# Designing a minibinder for a MaoC family dehydratase

The target is a MaoC family dehydratase from Ferroplasma.

Target sequence: MNKTIVVTGSRTITEADIIMFAGISGDTHPATTNREYAANTSINGKIIAHGLLVISVSEGLFVMTNYYDWERIPLVTLGFENVRFPNPVFQGDTIHSEISIVSTRNSRSQKDKKVIVFHVEVKNQKGDTVCEYDHPLLVEVEEK

Starting binder: GVQLEILSLPPDMSAEELEERYEEMEEQFEEEYEEAAEEGDEEDAEMLEDVFMIFEMSYESQMERRRQ

A model of the two together, with the target as the first chain:
Amino acid sequence: MNKTIVVTGSRTITEADIIMFAGISGDTHPATTNREYAANTSINGKIIAHGLLVISVSEGLFVMTNYYDWERIPLVTLGFENVRFPNPVFQGDTIHSEISIVSTRNSRSQKDKKVIVFHVEVKNQKGDTVCEYDHPLLVEVEEK
Amino acid sequence: GVQLEILSLPPDMSAEELEERYEEMEEQFEEEYEEAAEEGDEEDAEMLEDVFMIFEMSYESQMERRRQ
């Protein structure tokens, strides 16, 4: 099933965001931190965001929807699968996520839990896909 | 398939706004579920039930929070 169930709010990725992520991650490649380097190497002459920053912001946007009550209902992230970055994210780009369900199944070892695999497609302000991945979560559910 | 409208419960909504939002989504879920069932698509119908159950659990948790 590839029906979109959640469309998140949007967020502009700034150079400050990218610099802070470079600091926290240790990934200080000059494409992400050096305007002169970016001017000579980037398609737009702009600082480019780390792929992992894009995923991180996408998770935050999903959290803000409260489709799932992250604070009160337990979950475990099981992974990020089939991650692709078809188009770059530059400083100043605004992104949002469109989320669908790939599958649901009962947990084999934990009866009150299900494994839900979300598909996340991150788009920029032009509608280009800049990131996509499958996101399996182990979530607590009520039995009917 | 029909696309569900946004299943989200923004954290700053009032209890009345949340209830209105939930009722809206419940109606959409019922429409999507019935459509999948009429087409004989049991896998999609089961997925929709799980999707909405998660949303419902979040709604109940959000409402309980406001009562405390």

All structures and binding effects described here are computed predictions, not measurements.

## Variant 1

Predicted binding after the binder changes p.Met53Arg and p.Phe55Tyr: improved. On the binder's second helix, Met53 lay against target Lys114 and Val141. Arg53 keeps Val141 and reaches target Glu142 with a salt bridge and a hydrogen bond to its backbone, plausibly outweighing repulsion from target Lys144. Binder Tyr55 meets target Tyr67 as phenylalanine did. Both changes enter the incumbent, the best design so far.

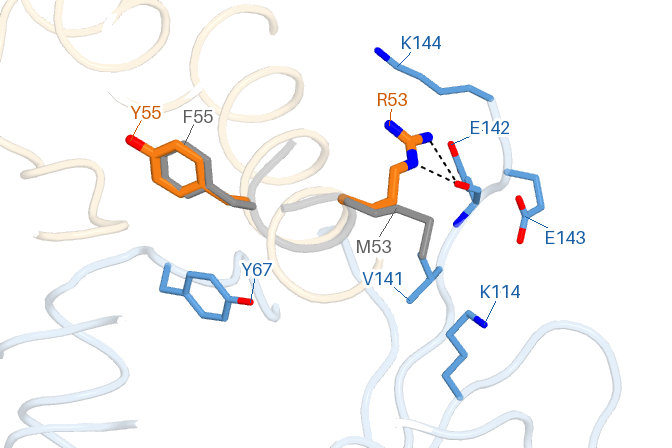
Changes p.Met53Arg and p.Phe55Tyr, with old side chains gray, new ones orange and target residues, including Tyr67 and Glu142, blue. Throughout, dashed lines are the polar contacts of just the one model drawn; only those that persist from model to model count as bonds in the text.

## Variant 2

In this model, p.Glu5Leu and p.Ser8Pro appear to leave the binder worse at binding than the incumbent. In the binder's N-terminal loop, Glu5 grazed target Thr4 and Ile5, whereas Leu5 meets target Val7. Pro8 retains serine's contact with target Thr65. Backbone pairing with target Ile5 moves from binder Leu7 to Ile6, but the contacts do not clearly explain the decline.

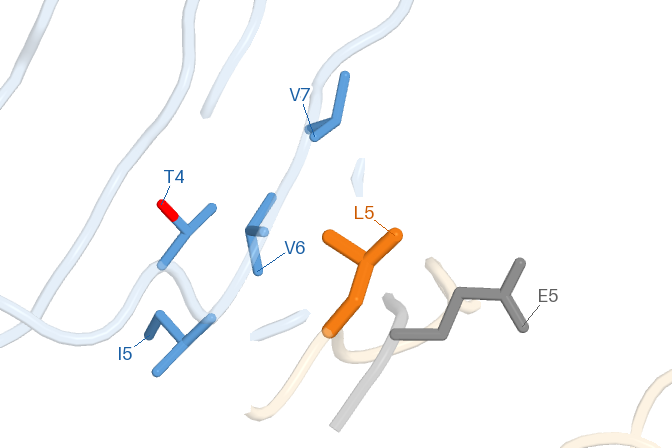
Change p.Glu5Leu beside target Thr4 through Val7.

## Variant 3

For p.Ser58Met with p.Ser61Asn, the predicted effect on binding is strongly unfavorable. In the incumbent, Ser58 hydrogen-bonds to the backbone of target Asn66, and Ser61 to target Asp69. The variant cannot be placed reliably, perhaps because this stretch of helix lies too close to the target for larger side chains.

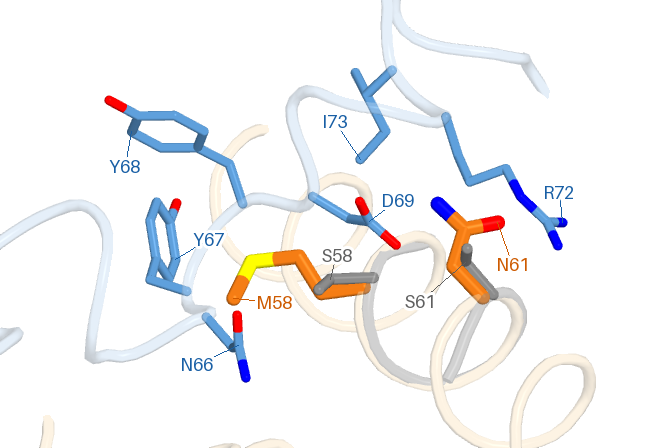
Changes p.Ser58Met and p.Ser61Asn overlaid on the incumbent's pose, near target Asn66, Tyr68 and Asp69.

## Variant 4

It seems that p.Asp50Ala and p.Arg65Leu, placed in the incumbent, are very unfavorable to predicted binding. Binder Asp50 formed a salt bridge with target Lys114, and binder Arg65 with target Glu71. Neither replacement can pair with a charge, which may be why no dependable complex emerges.

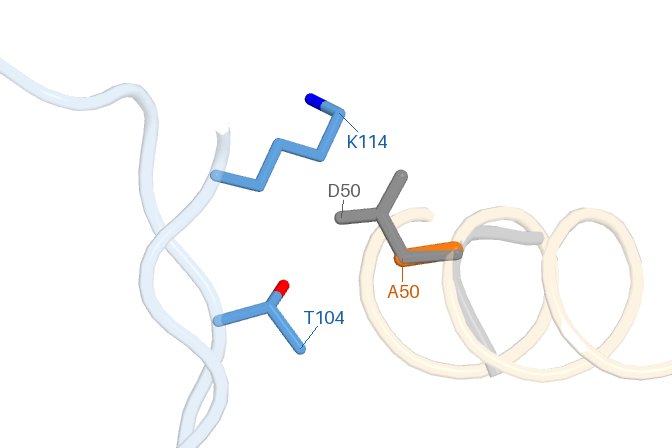
Change p.Asp50Ala overlaid on the incumbent's pose, near target Thr104 and Lys114.

## Variant 5

Introduce p.Glu5Leu, p.Asp50Leu and p.Val51Ile, and what you get is an improvement in predicted binding. Binder Leu50 gives up aspartate's salt bridge and hydrogen bond but still touches target Thr104 and Lys114, adding Ile116 and Val141. Covering this nonpolar surface may repay the lost polar bonds. Binder Ile51 keeps valine's contacts with target Tyr67 and Ile101, while Leu5 only brushes the target. All three changes carry forward.

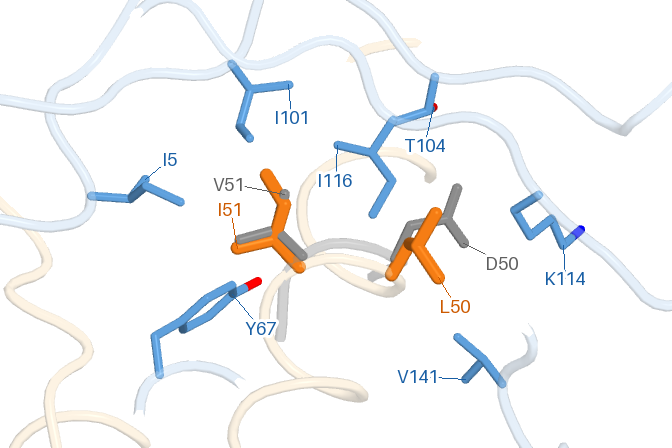
Changes p.Asp50Leu and p.Val51Ile among target Tyr67, Ile101, Lys114, Ile116 and Val141.

## Variant 6

Consider p.Met47Tyr, p.Ser58Leu and p.Glu60Tyr, which together greatly worsen modelled binding. Binder Met47 rested on target Ile101, Ser103 and Thr104, Ser58 bonded to the target backbone, and Glu60 paired with target Arg72. No convincing placement remains. Bulk at position 58 is again a suspect, though not isolated.

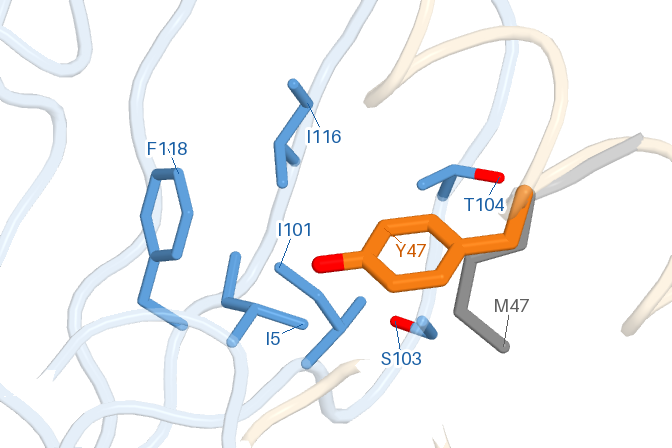
Change p.Met47Tyr overlaid on the incumbent's pose, near target Ile101, Ser103 and Thr104.

## Variant 7

Predicted binding after p.Gln3Asn and p.Ser8Pro: improved. Binder Asn3 grazes target Lys3, where glutamine had no lasting contact, and Pro8 stays on target Thr65. Binder Leu5 settles against target Thr4 and Ile5, and backbone pairing again shifts from binder Leu7 to Ile6. Variant 2 also had Leu5 and Pro8, so their value probably depends on the surrounding sequence. This becomes the incumbent.

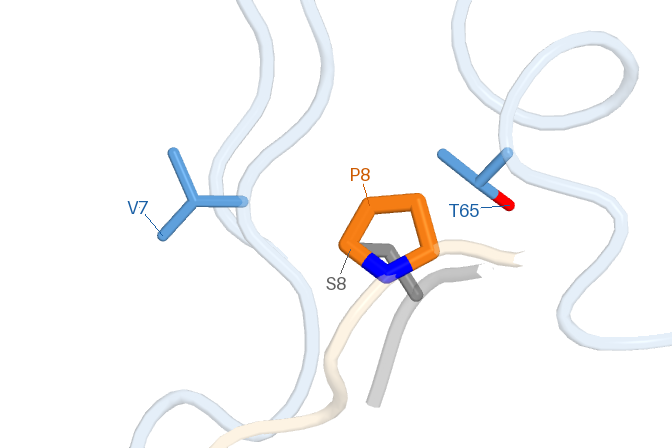
Change p.Ser8Pro with target Val7 and Thr65.

## Variant 8

In this model, p.Leu4Phe, p.Ile54Phe and p.Glu56Val appear to leave the binder much worse at binding. Binder Leu4 was peripheral, but Ile54 nestled against target Tyr67 and Tyr68, and binder Glu56 paired with target Lys144. Crowding and a lost salt bridge are plausible causes, although the variant's placement is too uncertain to tell.

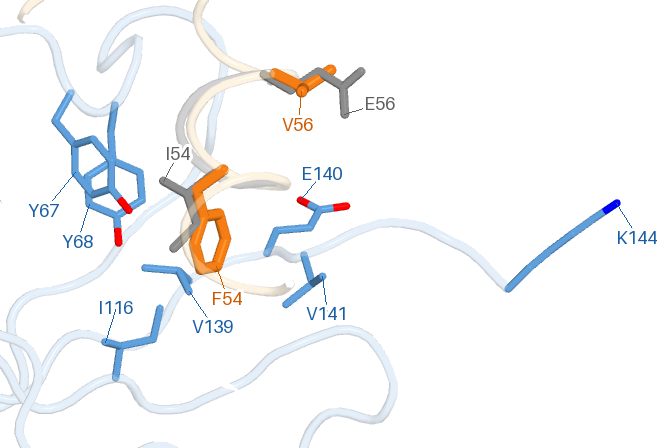
Changes p.Ile54Phe and p.Glu56Val near target Tyr67, Tyr68 and Lys144.

## Variant 9

For p.Leu50Val with p.Ile51Tyr, the computed call on binding is strongly unfavorable. The shorter binder Val50 loses leucine's contacts with target Lys114, Ile116 and Val141. Binder Tyr51 trades packing against target Ile5 and Tyr67 for Thr4 and Ser100, and hydrogen-bonds to the backbone of target Thr4 and Ile101. The new bonds apparently cannot replace the nonpolar fit.

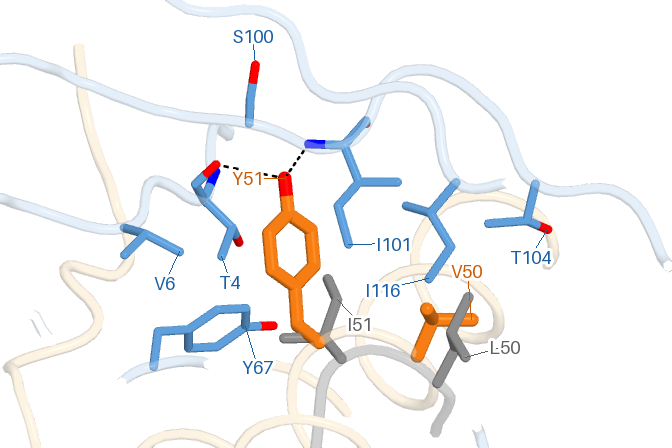
Changes p.Leu50Val and p.Ile51Tyr among target Thr4, Tyr67, Ile101 and Thr104.

## Variant 10

It seems that p.Pro11Asn and p.Met47Gln, placed in the incumbent, favor predicted binding. Binder Pro11 only skimmed target Met64 and Asn66, whereas Asn11 hydrogen-bonds to Asn66. Binder Gln47 largely gives up methionine's contact with target Ile101 and Thr104, and binder Ser58 gains a bond to the backbone of target Asp69. The added hydrogen bonds may explain the gain, and both changes are kept.

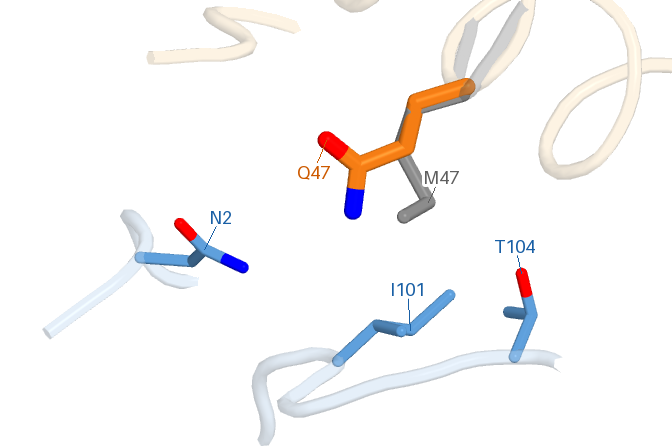
Change p.Met47Gln beside target Ile101 and Thr104.

## Variant 11

Introduce p.Arg53Leu, p.Met57Ala and p.Ser61Gly, and what you get is a steep decline in predicted binding. Binder Leu53 touches target Val141 but loses arginine's bond to Glu142. Binder Ala57 keeps target Ile73 but lacks methionine's reach to Val141 and Glu142. Binder Gly61 loses serine's bond to target Asp69. Any of these losses could contribute.

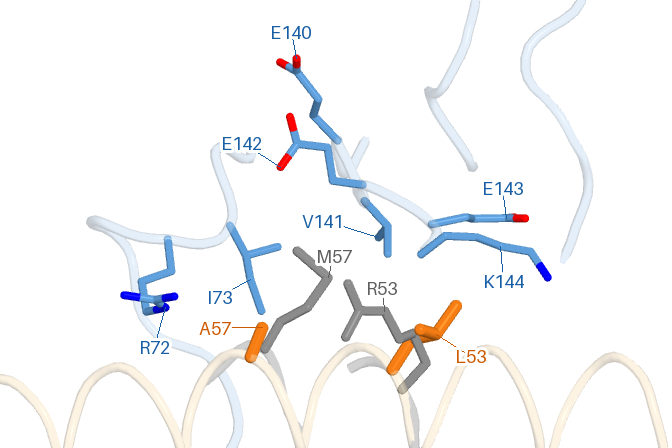
Changes p.Arg53Leu and p.Met57Ala near target Ile73, Val141 and Glu142.

## Variant 12

Consider p.Phe29Tyr, p.Asp44Ala and p.Ser61Gly, which together worsen modelled binding. Binder positions 29 and 44 have no lasting target contact before or after. Removing the Ser61 hydroxyl, and thus its bond to target Asp69, is the simplest explanation, though the binder's loop also loses some packing.

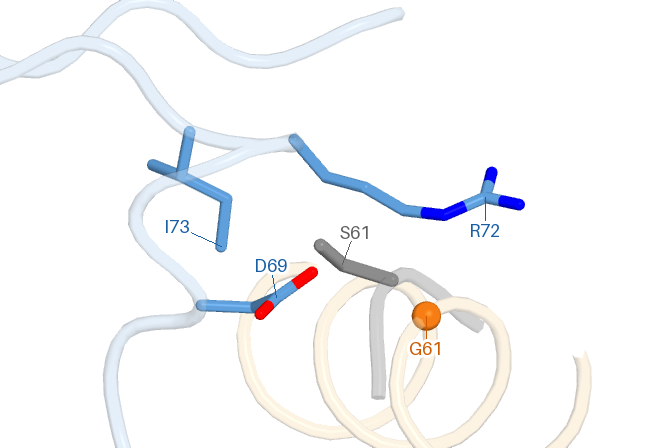
Change p.Ser61Gly beside target Asp69 and Arg72.

## Variant 13

Predicted binding after p.Arg53Leu and p.Ser61Gly: greatly reduced. The hydrogen bonds from these positions to target Glu142 and Asp69 disappear, this time with binder Met57 intact. The decline exceeds that of variant 12, suggesting that leucine's contact with target Val141 is a poor substitute for arginine's polar reach.

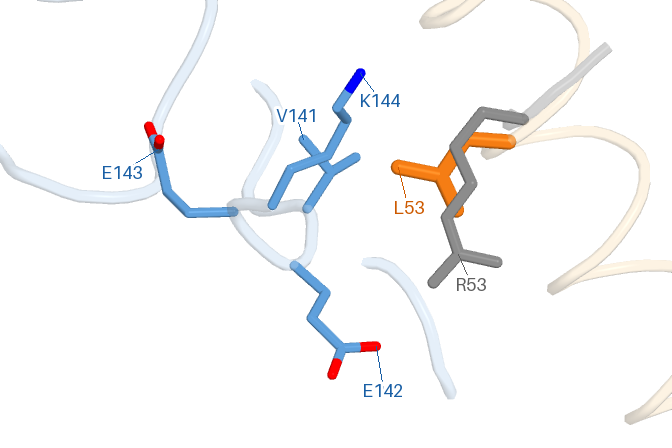
Change p.Arg53Leu beside target Val141 through Lys144.

## Variant 14

In this model, p.Leu7Lys, p.Ala45Met and p.Met57Ala appear to leave the binder far worse at binding. Binder positions 7 and 45 make no consistent target contact in either form. Shortening binder Met57 preserves contact with target Ile73 but loses Val141 and Glu142, making it the likeliest cause.

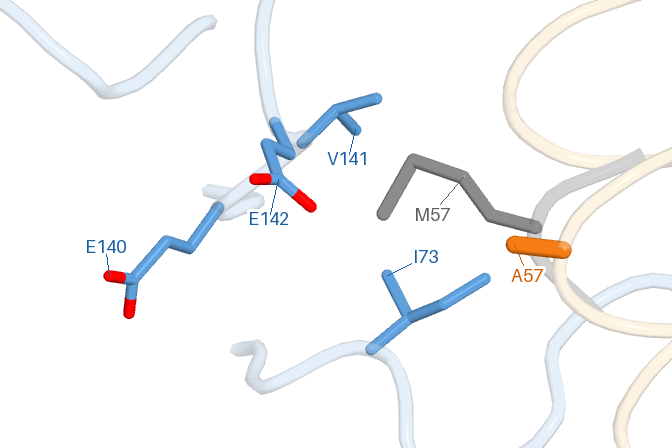
Change p.Met57Ala near target Ile73, Val141 and Glu142.

## Variant 15

For p.Pro10Ala, p.Leu50Glu and p.Ile51Leu, the predicted effect on binding is strongly unfavorable. Binder Glu50 forms a salt bridge with target Lys114 but loses Val141. Binder Leu51 shifts its packing from target Ile5 and Tyr67 to Thr4 and Ile101, while binder position 10 stays marginal. The charge pair seems insufficient to offset the disturbed packing.

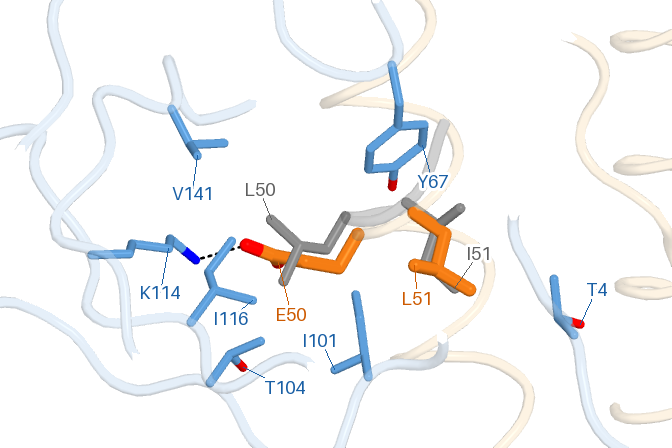
Changes p.Leu50Glu and p.Ile51Leu among target Thr4, Tyr67, Ile101 and Lys114.

## Variant 16

It seems that p.Val2Thr and p.Leu5Trp, placed in the incumbent, are very unfavorable to predicted binding. Binder position 2 grazes target Lys3 either way. Binder Leu5 lay along target Thr4, Ile5 and Val6, whereas tryptophan meets Thr4 and Val7. Its broad ring may fit poorly along this target strand.

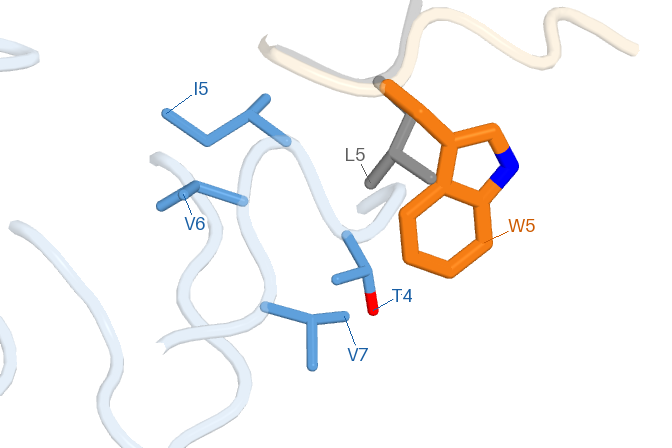
Change p.Leu5Trp beside target Thr4 through Val7.

## Variant 17

Introduce p.Phe29Tyr, p.Leu50Glu and p.Met57Asn, and what you get is a large decline in predicted binding. Binder Phe29 had no stable target contact, but Leu50 and Met57 both touched target Val141. Polar replacements probably suit that surface poorly, though there is no reliable complex to inspect.

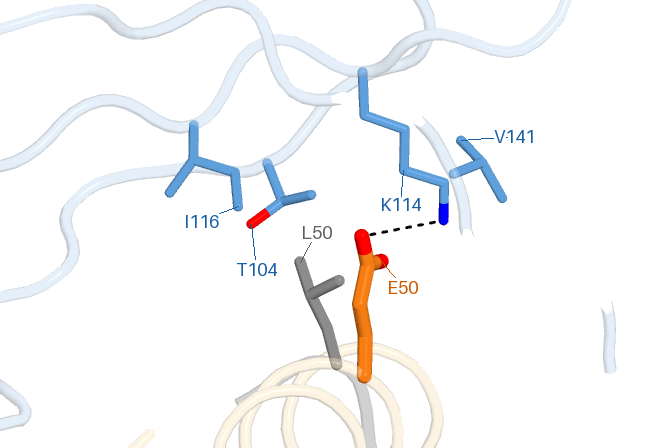
Change p.Leu50Glu near target Thr104, Lys114, Ile116 and Val141.

## Variant 18

Consider p.Met57Ala and p.Ser61Gly, which together sharply worsen modelled binding. Binder Ala57 again falls short of target Val141 and Glu142, and binder Gly61 loses the bond to target Asp69. Binder Arg53 also loses its bond to target Glu142, so methionine may help hold neighboring contacts in place.

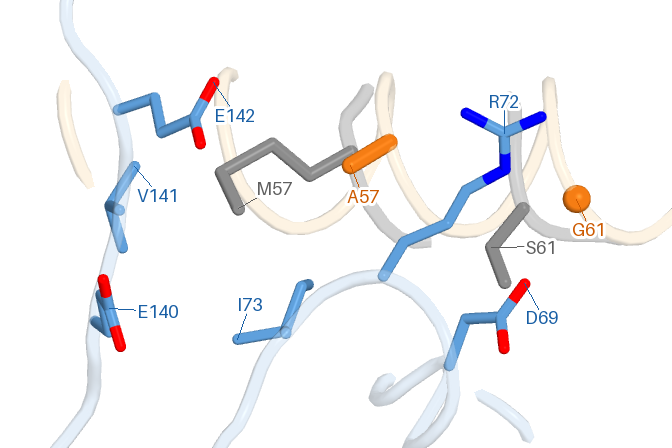
Changes p.Met57Ala and p.Ser61Gly near target Asp69, Ile73, Val141 and Glu142.

## What this target wants from a binder

The best design is variant 10, predicted to bind far better than the start and with a confidently modelled interface. It carries p.Gln3Asn, p.Glu5Leu, p.Ser8Pro, p.Pro11Asn, p.Met47Gln, p.Asp50Leu, p.Val51Ile, p.Met53Arg and p.Phe55Tyr.

Final binder: GVNLLILPLPNDMSAEELEERYEEMEEQFEEEYEEAAEEGDEEDAEQLELIFRIYEMSYESQMERRRQ

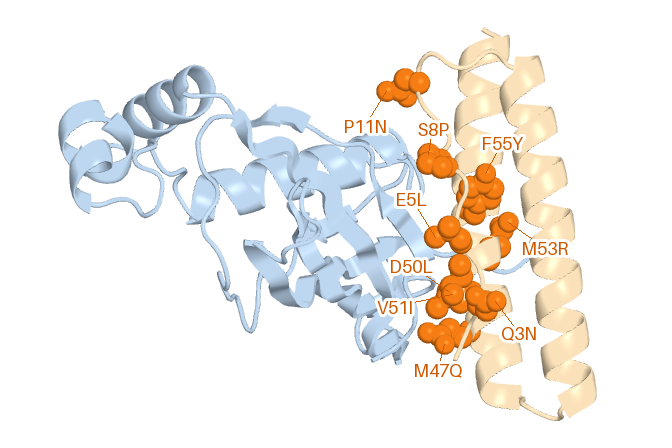
The final complex, with the target pale blue, the binder pale orange and side chains that differ from the start as orange spheres.

Because changes came in groups, preferences at single positions are inferences. The predictions favor a nonpolar face on the binder's second helix: Leu50 against target Thr104, Lys114 and Val141, Ile51 and Ile54 around target Tyr67, and a long Met57 spanning target Ile73 and Val141.

Around this face they favor polar binder residues: Arg53 reaching the backbone of target Glu142, Glu56 pairing with target Lys144, and small Ser58 and Ser61 bonding to the target's Asn66 to Asp69 loop. In the binder's own loop, they favor Leu5 along the target strand, backbone pairing from Ile6 and Leu9 to target Ile5 and Thr65, and Asn11 bonding to target Asn66.

The predictions argue against aromatic bulk at binder positions 5, 51 and 54, larger residues at 58, short or charged ones at 50, shortening Met57, and removing the hydrogen-bonding groups at 53 and 61.